# Editing a nanobody against a Eubacteriales thymidine kinase

A helical tyrosine, with a leucine one turn before it and an arginine one turn after, is the landmark of this site on thymidine kinase from Eubacteriales. The binder is a 116-residue nanobody. All structures and binding effects described here are computed, and nothing has been measured.

Target sequence, possibly a single domain: MKSMSYYMVTVLCGHVGSGKTIEITRYFKDCDILSAYNSARTMPRSKKNPTCVKQVKEISMEEYLLGKQLEKTNLYLNTYKHA

Starting nanobody: QVQLQESGGGLVQPGGSLRLSCAASGDISSAIYEGWYRQSPGKQRELVATIFHNGSIYHVYSVKGRFTISRENAKNAWYLQMNSLKPEDTGVYYCHAQPRGGGTSWGQGTQVTVSS

The landmark is the target's Tyr37. Its helix also carries Ile33, Leu34, Asn38, Arg41 and Thr42, while Pro50, Thr51 and strand residues Tyr7, Lys54, Val56 and Glu58 lie nearby. Numbering runs sequentially along each chain, without an antibody scheme.

Edits always refer to the nanobody. Each variant is compared with the working design, the best so far. Initially that is the starting nanobody, which cannot be placed confidently on the target.

## p.Tyr33Phe + p.Phe52Ile + p.Tyr58Ser

Together, p.Tyr33Phe + p.Phe52Ile + p.Tyr58Ser are predicted to impair binding. CDR1 loses a hydroxyl and CDR2 loses two aromatic rings. Neither design has a reliable pose, so contacts cannot explain the drop, and the edits are discarded.

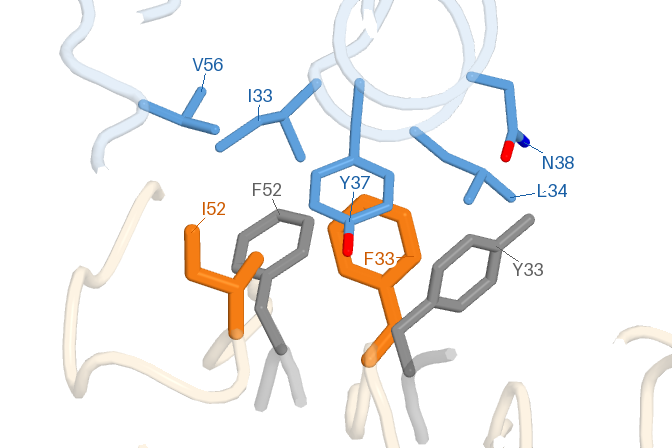
p.Phe52Ile and p.Tyr33Phe, with old side chains gray, new ones orange, and target residues including Ile33, Leu34 and Tyr37 blue. The close-ups each come from a single predicted structure, whose polar contacts are dashed; a bond that most other predictions lack is treated as absent in the text.

## p.Ser30Arg + p.Phe52Tyr

With p.Ser30Arg + p.Phe52Tyr, computed binding goes down. The pair adds a positive charge to CDR1 and a hydroxyl to the CDR2 ring. Placement stays uncertain, and the working design stands.

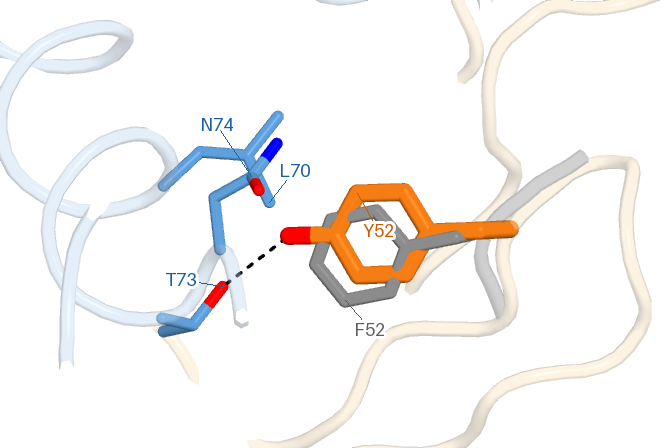
p.Phe52Tyr with target Leu70, Thr73 and Asn74, the old binder overlaid on the new pose.

## p.Ile32Ser + p.Phe52Leu + p.Tyr58Arg

The set p.Ile32Ser + p.Phe52Leu + p.Tyr58Arg is predicted to weaken binding. CDR1 becomes more polar, and CDR2 trades two rings for an aliphatic chain and a charge. No dependable interface emerges to show which matters, and none is kept.

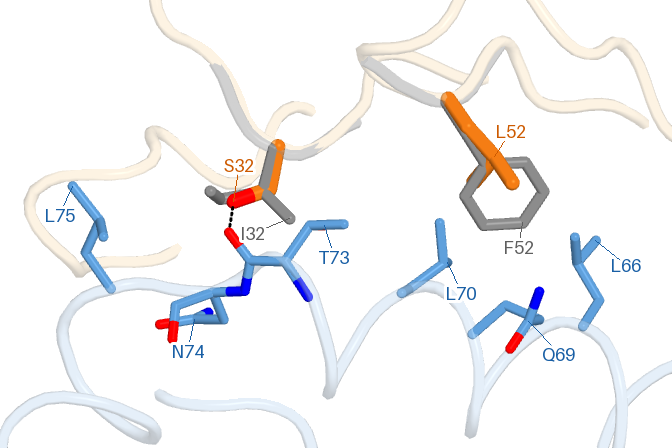
p.Phe52Leu and p.Ile32Ser with target Leu66, Leu70 and Thr73, the old binder overlaid on the new pose.

## p.Ser30Phe + p.Phe52Arg + p.Tyr58Asn

Combining p.Ser30Phe + p.Phe52Arg + p.Tyr58Asn is predicted to diminish binding. CDR1 gains a ring, while both edited CDR2 aromatics give way to polar side chains. Lost hydrophobic surface in CDR2 is a possible cause, but the pose is too doubtful to tell. The variant is dropped.

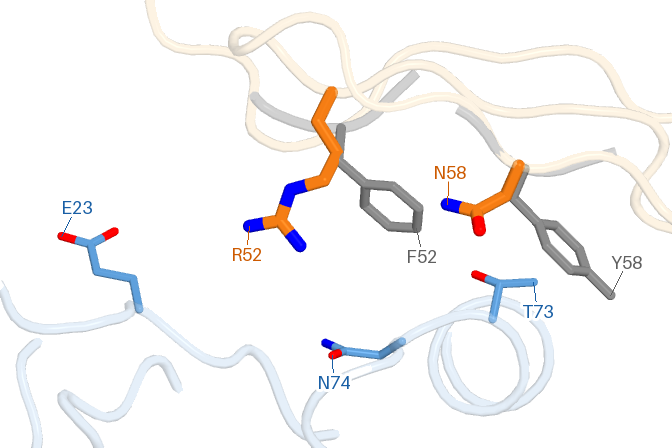
p.Phe52Arg and p.Tyr58Asn with target Glu23, Thr73 and Asn74, the old binder overlaid on the new pose.

## p.Thr50Ile + p.Tyr58Leu

The CDR2 pair p.Thr50Ile + p.Tyr58Leu is predicted to be harmful. Both edits replace hydroxyl-bearing side chains with purely hydrophobic ones, yet the nanobody still finds no settled position. Neither is retained.

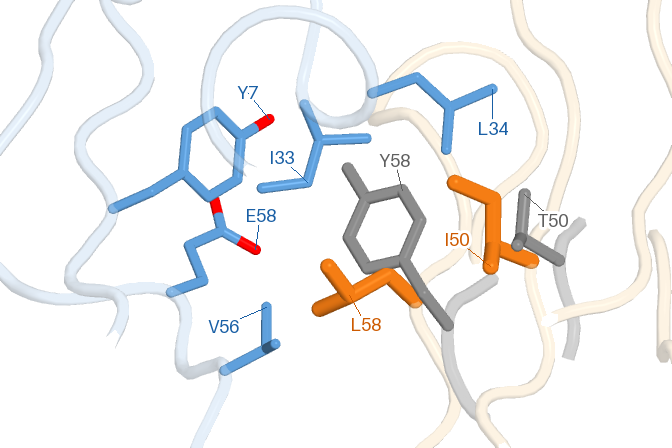
p.Tyr58Leu and p.Thr50Ile with target Tyr7, Ile33, Leu34, Val56 and Glu58.

## p.Ile32Asn + p.Tyr33Asp + p.Asn54Thr

After p.Ile32Asn + p.Tyr33Asp + p.Asn54Thr, computed binding goes down. Two large CDR1 residues become smaller and polar, and CDR2 swaps an amide for a hydroxyl. There are no trustworthy contacts to interpret, and the starting nanobody remains the working design.

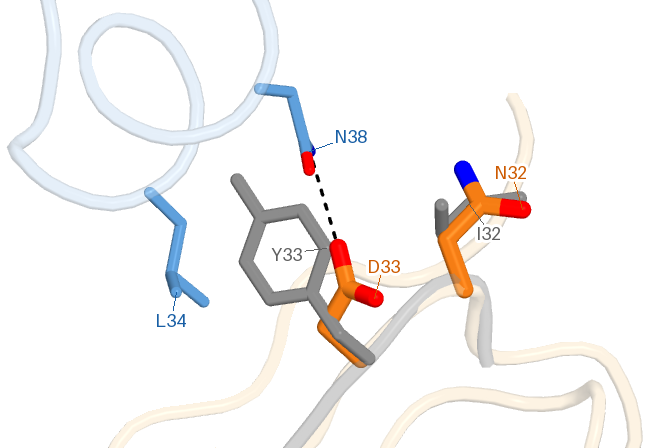
p.Tyr33Asp and p.Ile32Asn with target Leu34 and Asn38, the old binder overlaid on the new pose.

## p.Ile32Met + p.Tyr58Val

The edits p.Ile32Met + p.Tyr58Val are predicted to be harmless, leaving binding about level. A pose does emerge: Met32 in CDR1 lies against the target's Tyr37, Arg41 and Pro50, and Val58 in CDR2 meets the target's Tyr7 and Ile33. These surfaces suit nonpolar side chains, but with no predicted gain the pair is set aside.

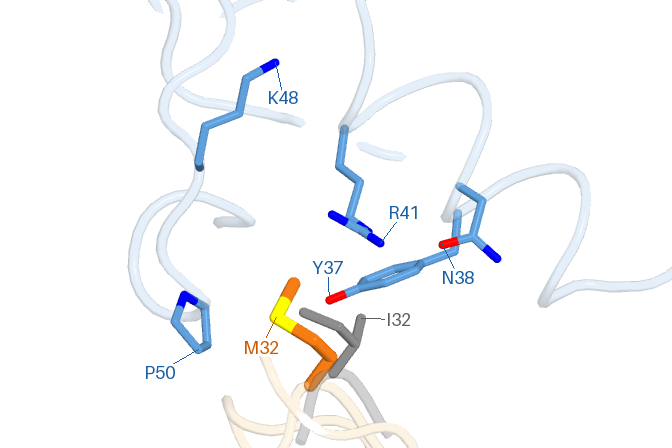
p.Ile32Met with target Tyr37, Asn38, Arg41, Lys48 and Pro50.

## p.Phe52Tyr + p.Tyr58Ile

Pairing p.Phe52Tyr + p.Tyr58Ile is predicted to impair binding. CDR2 position 58 again receives a branched hydrophobic residue, this time beside a more polar ring at 52. The pose is unresolved, as is the cause, and both edits are discarded.

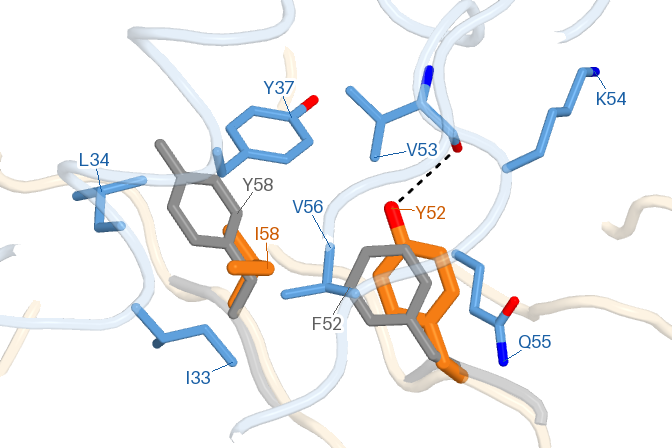
p.Phe52Tyr and p.Tyr58Ile with target Ile33, Leu34, Tyr37 and Val56, the old binder overlaid on the new pose.

## p.Phe52Tyr + p.His53Met

With p.Phe52Tyr + p.His53Met, computed binding barely moves. These neighboring CDR2 edits yield no reliable placement and are not adopted. Tyrosine at 52 evidently does not lower the prediction in every combination.

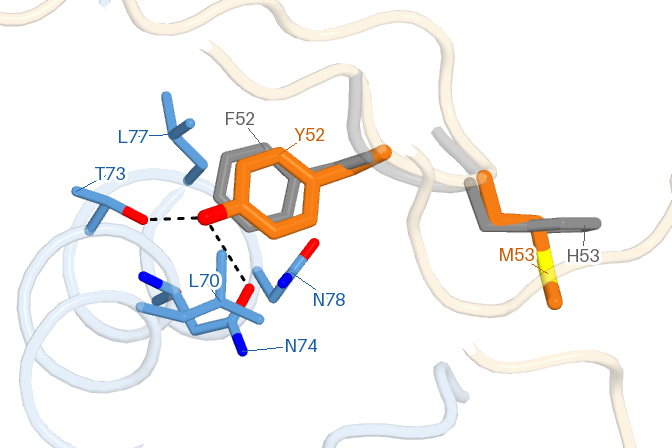
p.Phe52Tyr and p.His53Met with target Leu70, Asn74 and Leu77, the old binder overlaid on the new pose.

## p.Arg100Ala

On its own, p.Arg100Ala is predicted to improve binding. The nanobody now takes a defined pose, with Ala100 in CDR3 just brushing the target's Arg41 and Pro50. So little contact suggests that the benefit comes from removing arginine, whose bulk and positive charge may fit poorly beside Arg41. This variant becomes the working design.

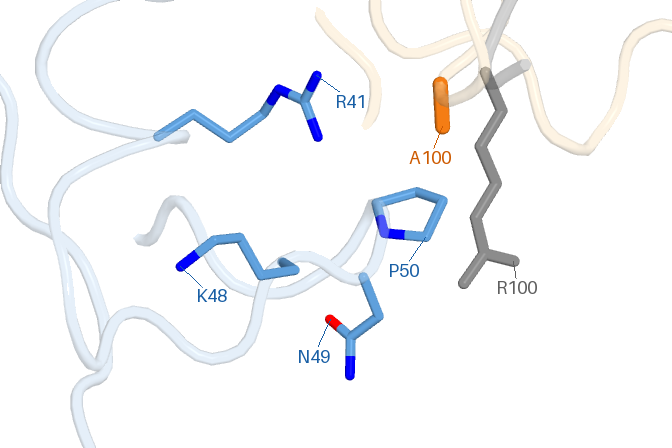
p.Arg100Ala with target Arg41, Lys48, Asn49 and Pro50.

## p.Ala31Leu + p.Tyr33Phe + p.Gly102Phe

The combination p.Ala31Leu + p.Tyr33Phe + p.Gly102Phe is predicted to weaken binding sharply. In the working design, the nanobody's Tyr33 rests on the target's Leu34 and Tyr37 and hydrogen-bonds to Asn38, while Ala31 in CDR1 and Gly102 in CDR3 make no lasting contact. The variant loses its defined pose. Added bulk might disturb the loops, but the edits cannot be separated, and all are dropped.

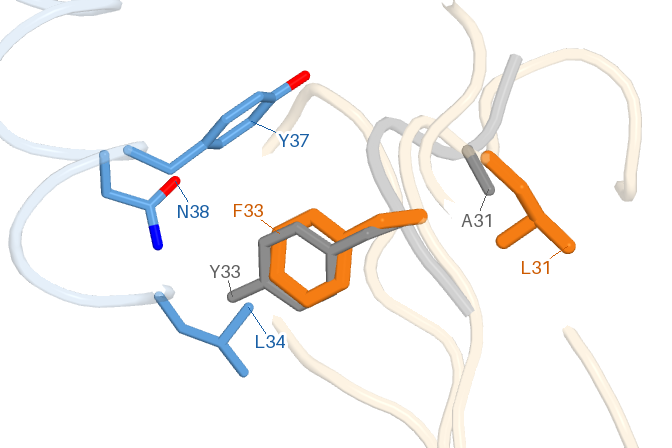
p.Tyr33Phe and p.Ala31Leu with target Leu34, Tyr37 and Asn38, the variant overlaid on the earlier design's pose.

## p.Tyr33Phe + p.Ser56Asp

Together, p.Tyr33Phe + p.Ser56Asp are predicted to boost binding. Phe33 keeps the ring's packing on the target's Leu34 and Tyr37 but gives up the hydrogen bond to Asn38, which now pairs with the nanobody's Gln98. In CDR2, Ser56 only grazed the target's Val56, whereas Asp56 packs against it and hydrogen-bonds to its backbone. A short carboxylate is well suited to an exposed backbone amide.

The new bonds apparently outweigh the losses, which include the contacts of the nanobody's Tyr58 with the target's Tyr7 and Glu58. Both edits enter the working design, with neither credited alone.

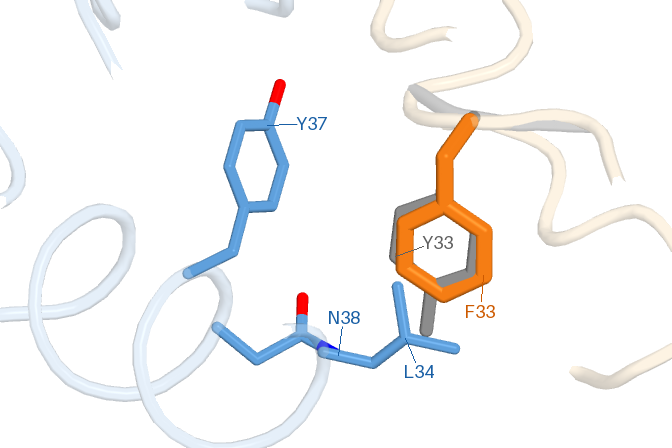
p.Tyr33Phe with target Leu34, Tyr37 and Asn38.

## p.Asp56Asn + p.Tyr58Arg

With p.Asp56Asn + p.Tyr58Arg, computed binding goes down steeply. Beforehand, the nanobody's Asp56 holds the target's Val56 backbone and its Tyr58 covers the target's Ile33. Afterwards, no pose is dependable. Asparagine is a weaker acceptor than aspartate, and arginine is a poor match for isoleucine, so either could contribute. The working design is unchanged.

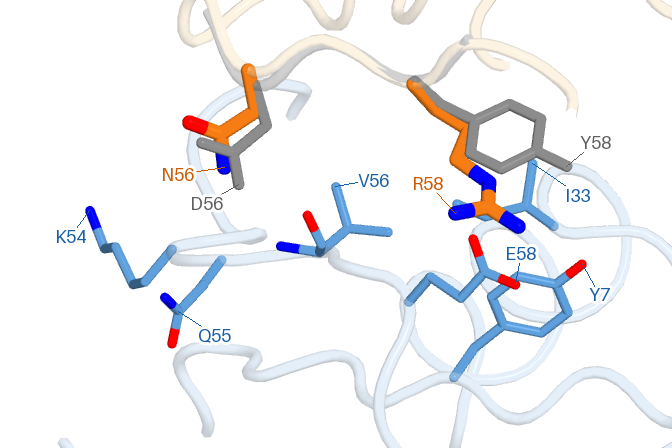
p.Tyr58Arg and p.Asp56Asn with target Ile33, Val56 and Glu58, the variant overlaid on the earlier design's pose.

## p.Phe33Tyr + p.Asp56Glu + p.His96Val

The set p.Phe33Tyr + p.Asp56Glu + p.His96Val is predicted to diminish binding greatly. Tyr33 regains its bond to the target's Asn38 as Gln98 loses its own. Glu56 forfeits the backbone bond and only skims the target's Lys54 and Val56. In CDR3, Val96 lacks the light touch that histidine had on Leu34.

CDR2 also loses His53's packing on the target's Thr51 and Asn54's bond to the Lys54 backbone. New contacts, from framework Tyr37 and Leu47 to the target's Asp32 and from Tyr58 to its Glu58, do not compensate. Glutamate may be too long to seat the loop, though that edit is not isolated. The variant is rejected.

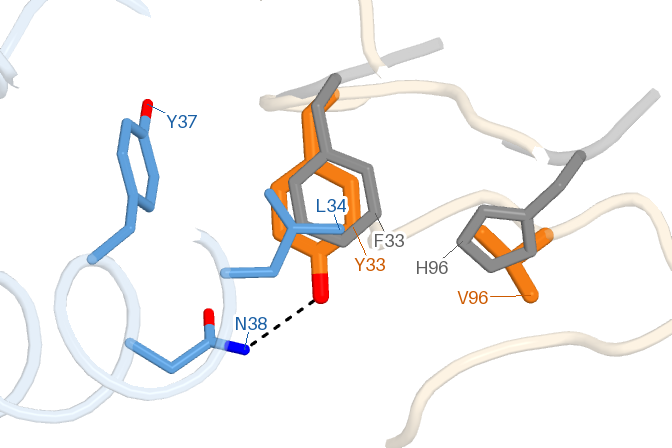
p.Phe33Tyr and p.His96Val with target Leu34, Tyr37 and Asn38.

## p.Gly102Phe

Alone, p.Gly102Phe is predicted to be harmful. Like the glycine before it, this CDR3 residue makes no stable target contact, and the bond from Gln98 to the target's Asn38 disappears. In this loop context, the ring may shift CDR3 without finding a surface of its own. Glycine stays.

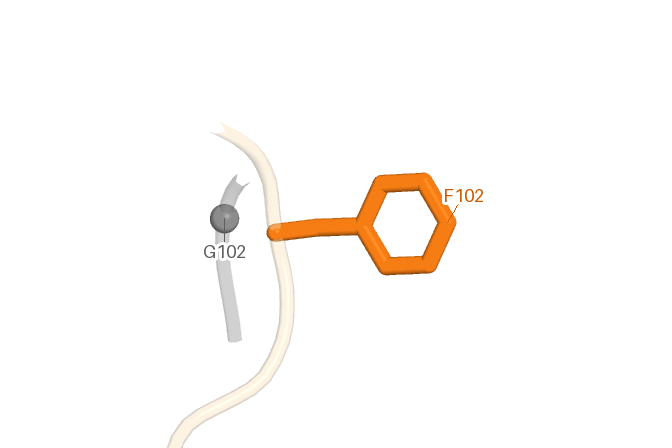
p.Gly102Phe, with no target residue near enough to draw.

## p.Thr50Ser + p.Tyr58Glu

The pair p.Thr50Ser + p.Tyr58Glu is predicted to impair binding severely. In the working design, CDR2 residues Thr50 and Tyr58 pack against the target's Leu34 and Ile33, respectively. The variant has no secure pose. Removing a methyl and a ring plausibly uncovers that hydrophobic patch, and the new carboxylate may repel the target's Glu58. Neither edit is kept.

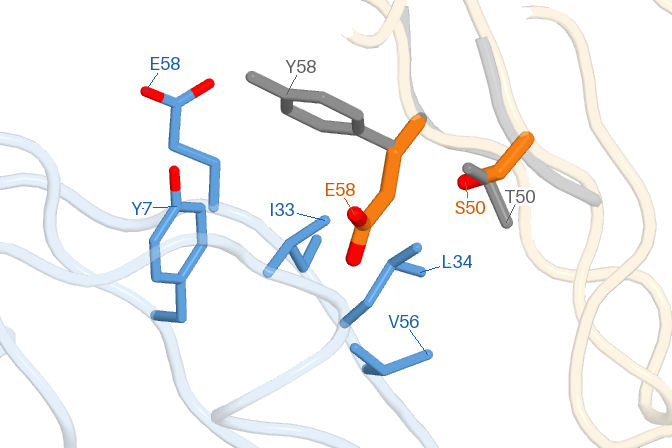
p.Tyr58Glu and p.Thr50Ser with target Ile33, Leu34 and Glu58, the variant overlaid on the earlier design's pose.

## p.Thr104Asn

The edit p.Thr104Asn is predicted to be harmless, with binding essentially unchanged. Neither polar residue at this CDR3 position engages the target steadily, which probably explains the indifference. The nanobody's Tyr58 picks up packing on the target's Glu58, but the edit is not carried forward.

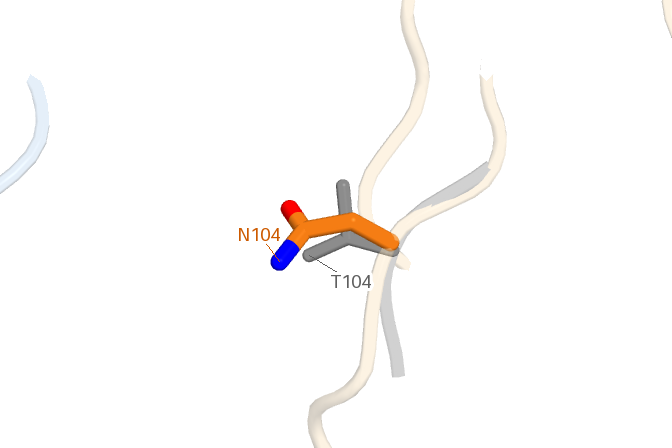
p.Thr104Asn, with no target residue close enough to appear.

## p.Ile32Ala + p.Pro99Asp + p.Gly102Phe

Combined, p.Ile32Ala + p.Pro99Asp + p.Gly102Phe are predicted to strengthen binding. Ala32 keeps isoleucine's backbone hydrogen bond to the target's Tyr37 and its packing on Tyr37 and Pro50, but releases Arg41. CDR3 positions 99 and 102, previously out of steady contact, now reach the helix: Asp99 lightly touches Arg41, and Phe102 lies across Asn38, Arg41 and Thr42. The nanobody's Gln98 gains a hydrogen bond to Arg41, and Ala100 packs against Pro50.

Since Phe102 alone lowers predicted binding, its fit seems to depend on one or both companions. A smaller residue 32 may free room around Arg41, and replacing proline may let CDR3 reshape while offering a complementary charge. All three edits join the working design.

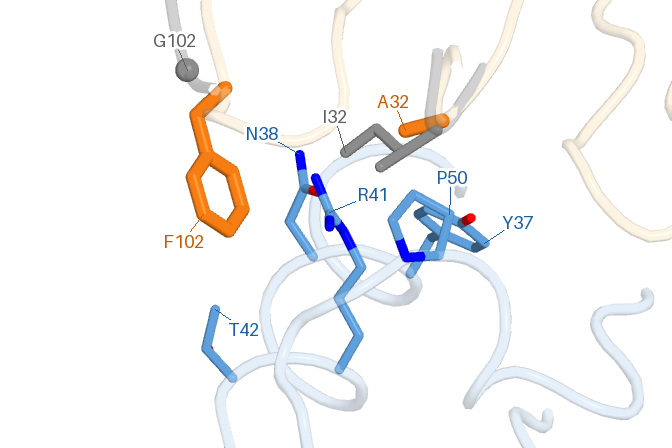
p.Ile32Ala and p.Gly102Phe with target Tyr37, Asn38, Arg41, Thr42 and Pro50.

## The resulting design

The best design carries p.Ile32Ala + p.Tyr33Phe + p.Ser56Asp + p.Pro99Asp + p.Arg100Ala + p.Gly102Phe. It is predicted to bind far better than the starting nanobody, although its modelled interface is only moderately confident.

Final sequence: QVQLQESGGGLVQPGGSLRLSCAASGDISSAAFEGWYRQSPGKQRELVATIFHNGDIYHVYSVKGRFTISRENAKNAWYLQMNSLKPEDTGVYYCHAQDAGFGTSWGQGTQVTVSS

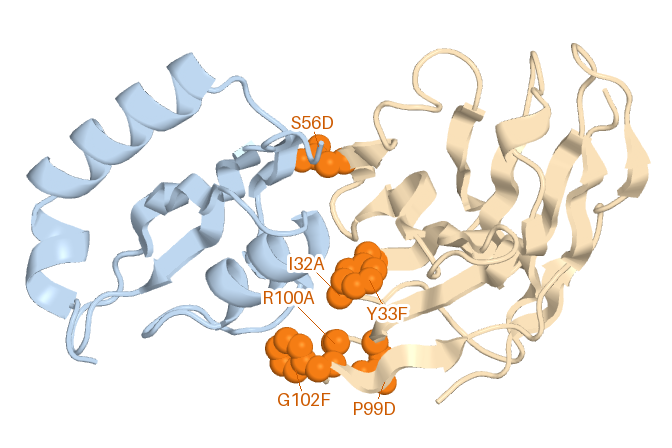
The whole final complex, with the target pale blue, the binder pale orange, and side chains that differ from the start as orange spheres.

## What this target wants

The predictions favor hydrophobic cover for the target's Ile33, Leu34 and Tyr37. The nanobody supplies it with rings at Phe33, Phe52 and Tyr58, supported by Thr50 and framework Tyr37 and Leu47. Its Ala32 and His53 rest against the target's Pro50.

Along the target's strand, the models favor short polar side chains: the nanobody's Asn54 and Asp56 bond to the backbone of Lys54 and Val56, while framework Lys64 forms a salt bridge with the target's Glu58. Around the target's Arg41, they favor a small, uncharged residue at nanobody position 100, where Ala100 bonds through its backbone, and a Gln98 amide that reaches both Asn38 and Arg41. A ring at 102 is favored only alongside Ala32 and Asp99.

The clearest things to avoid in the nanobody are arginine at 100 and phenylalanine introduced alone at 102. With less certainty, because these edits always come in groups, the predictions also disfavor losing the ring at 52, replacing Asp56 with asparagine or glutamate, and putting a charged or small polar side chain at 58.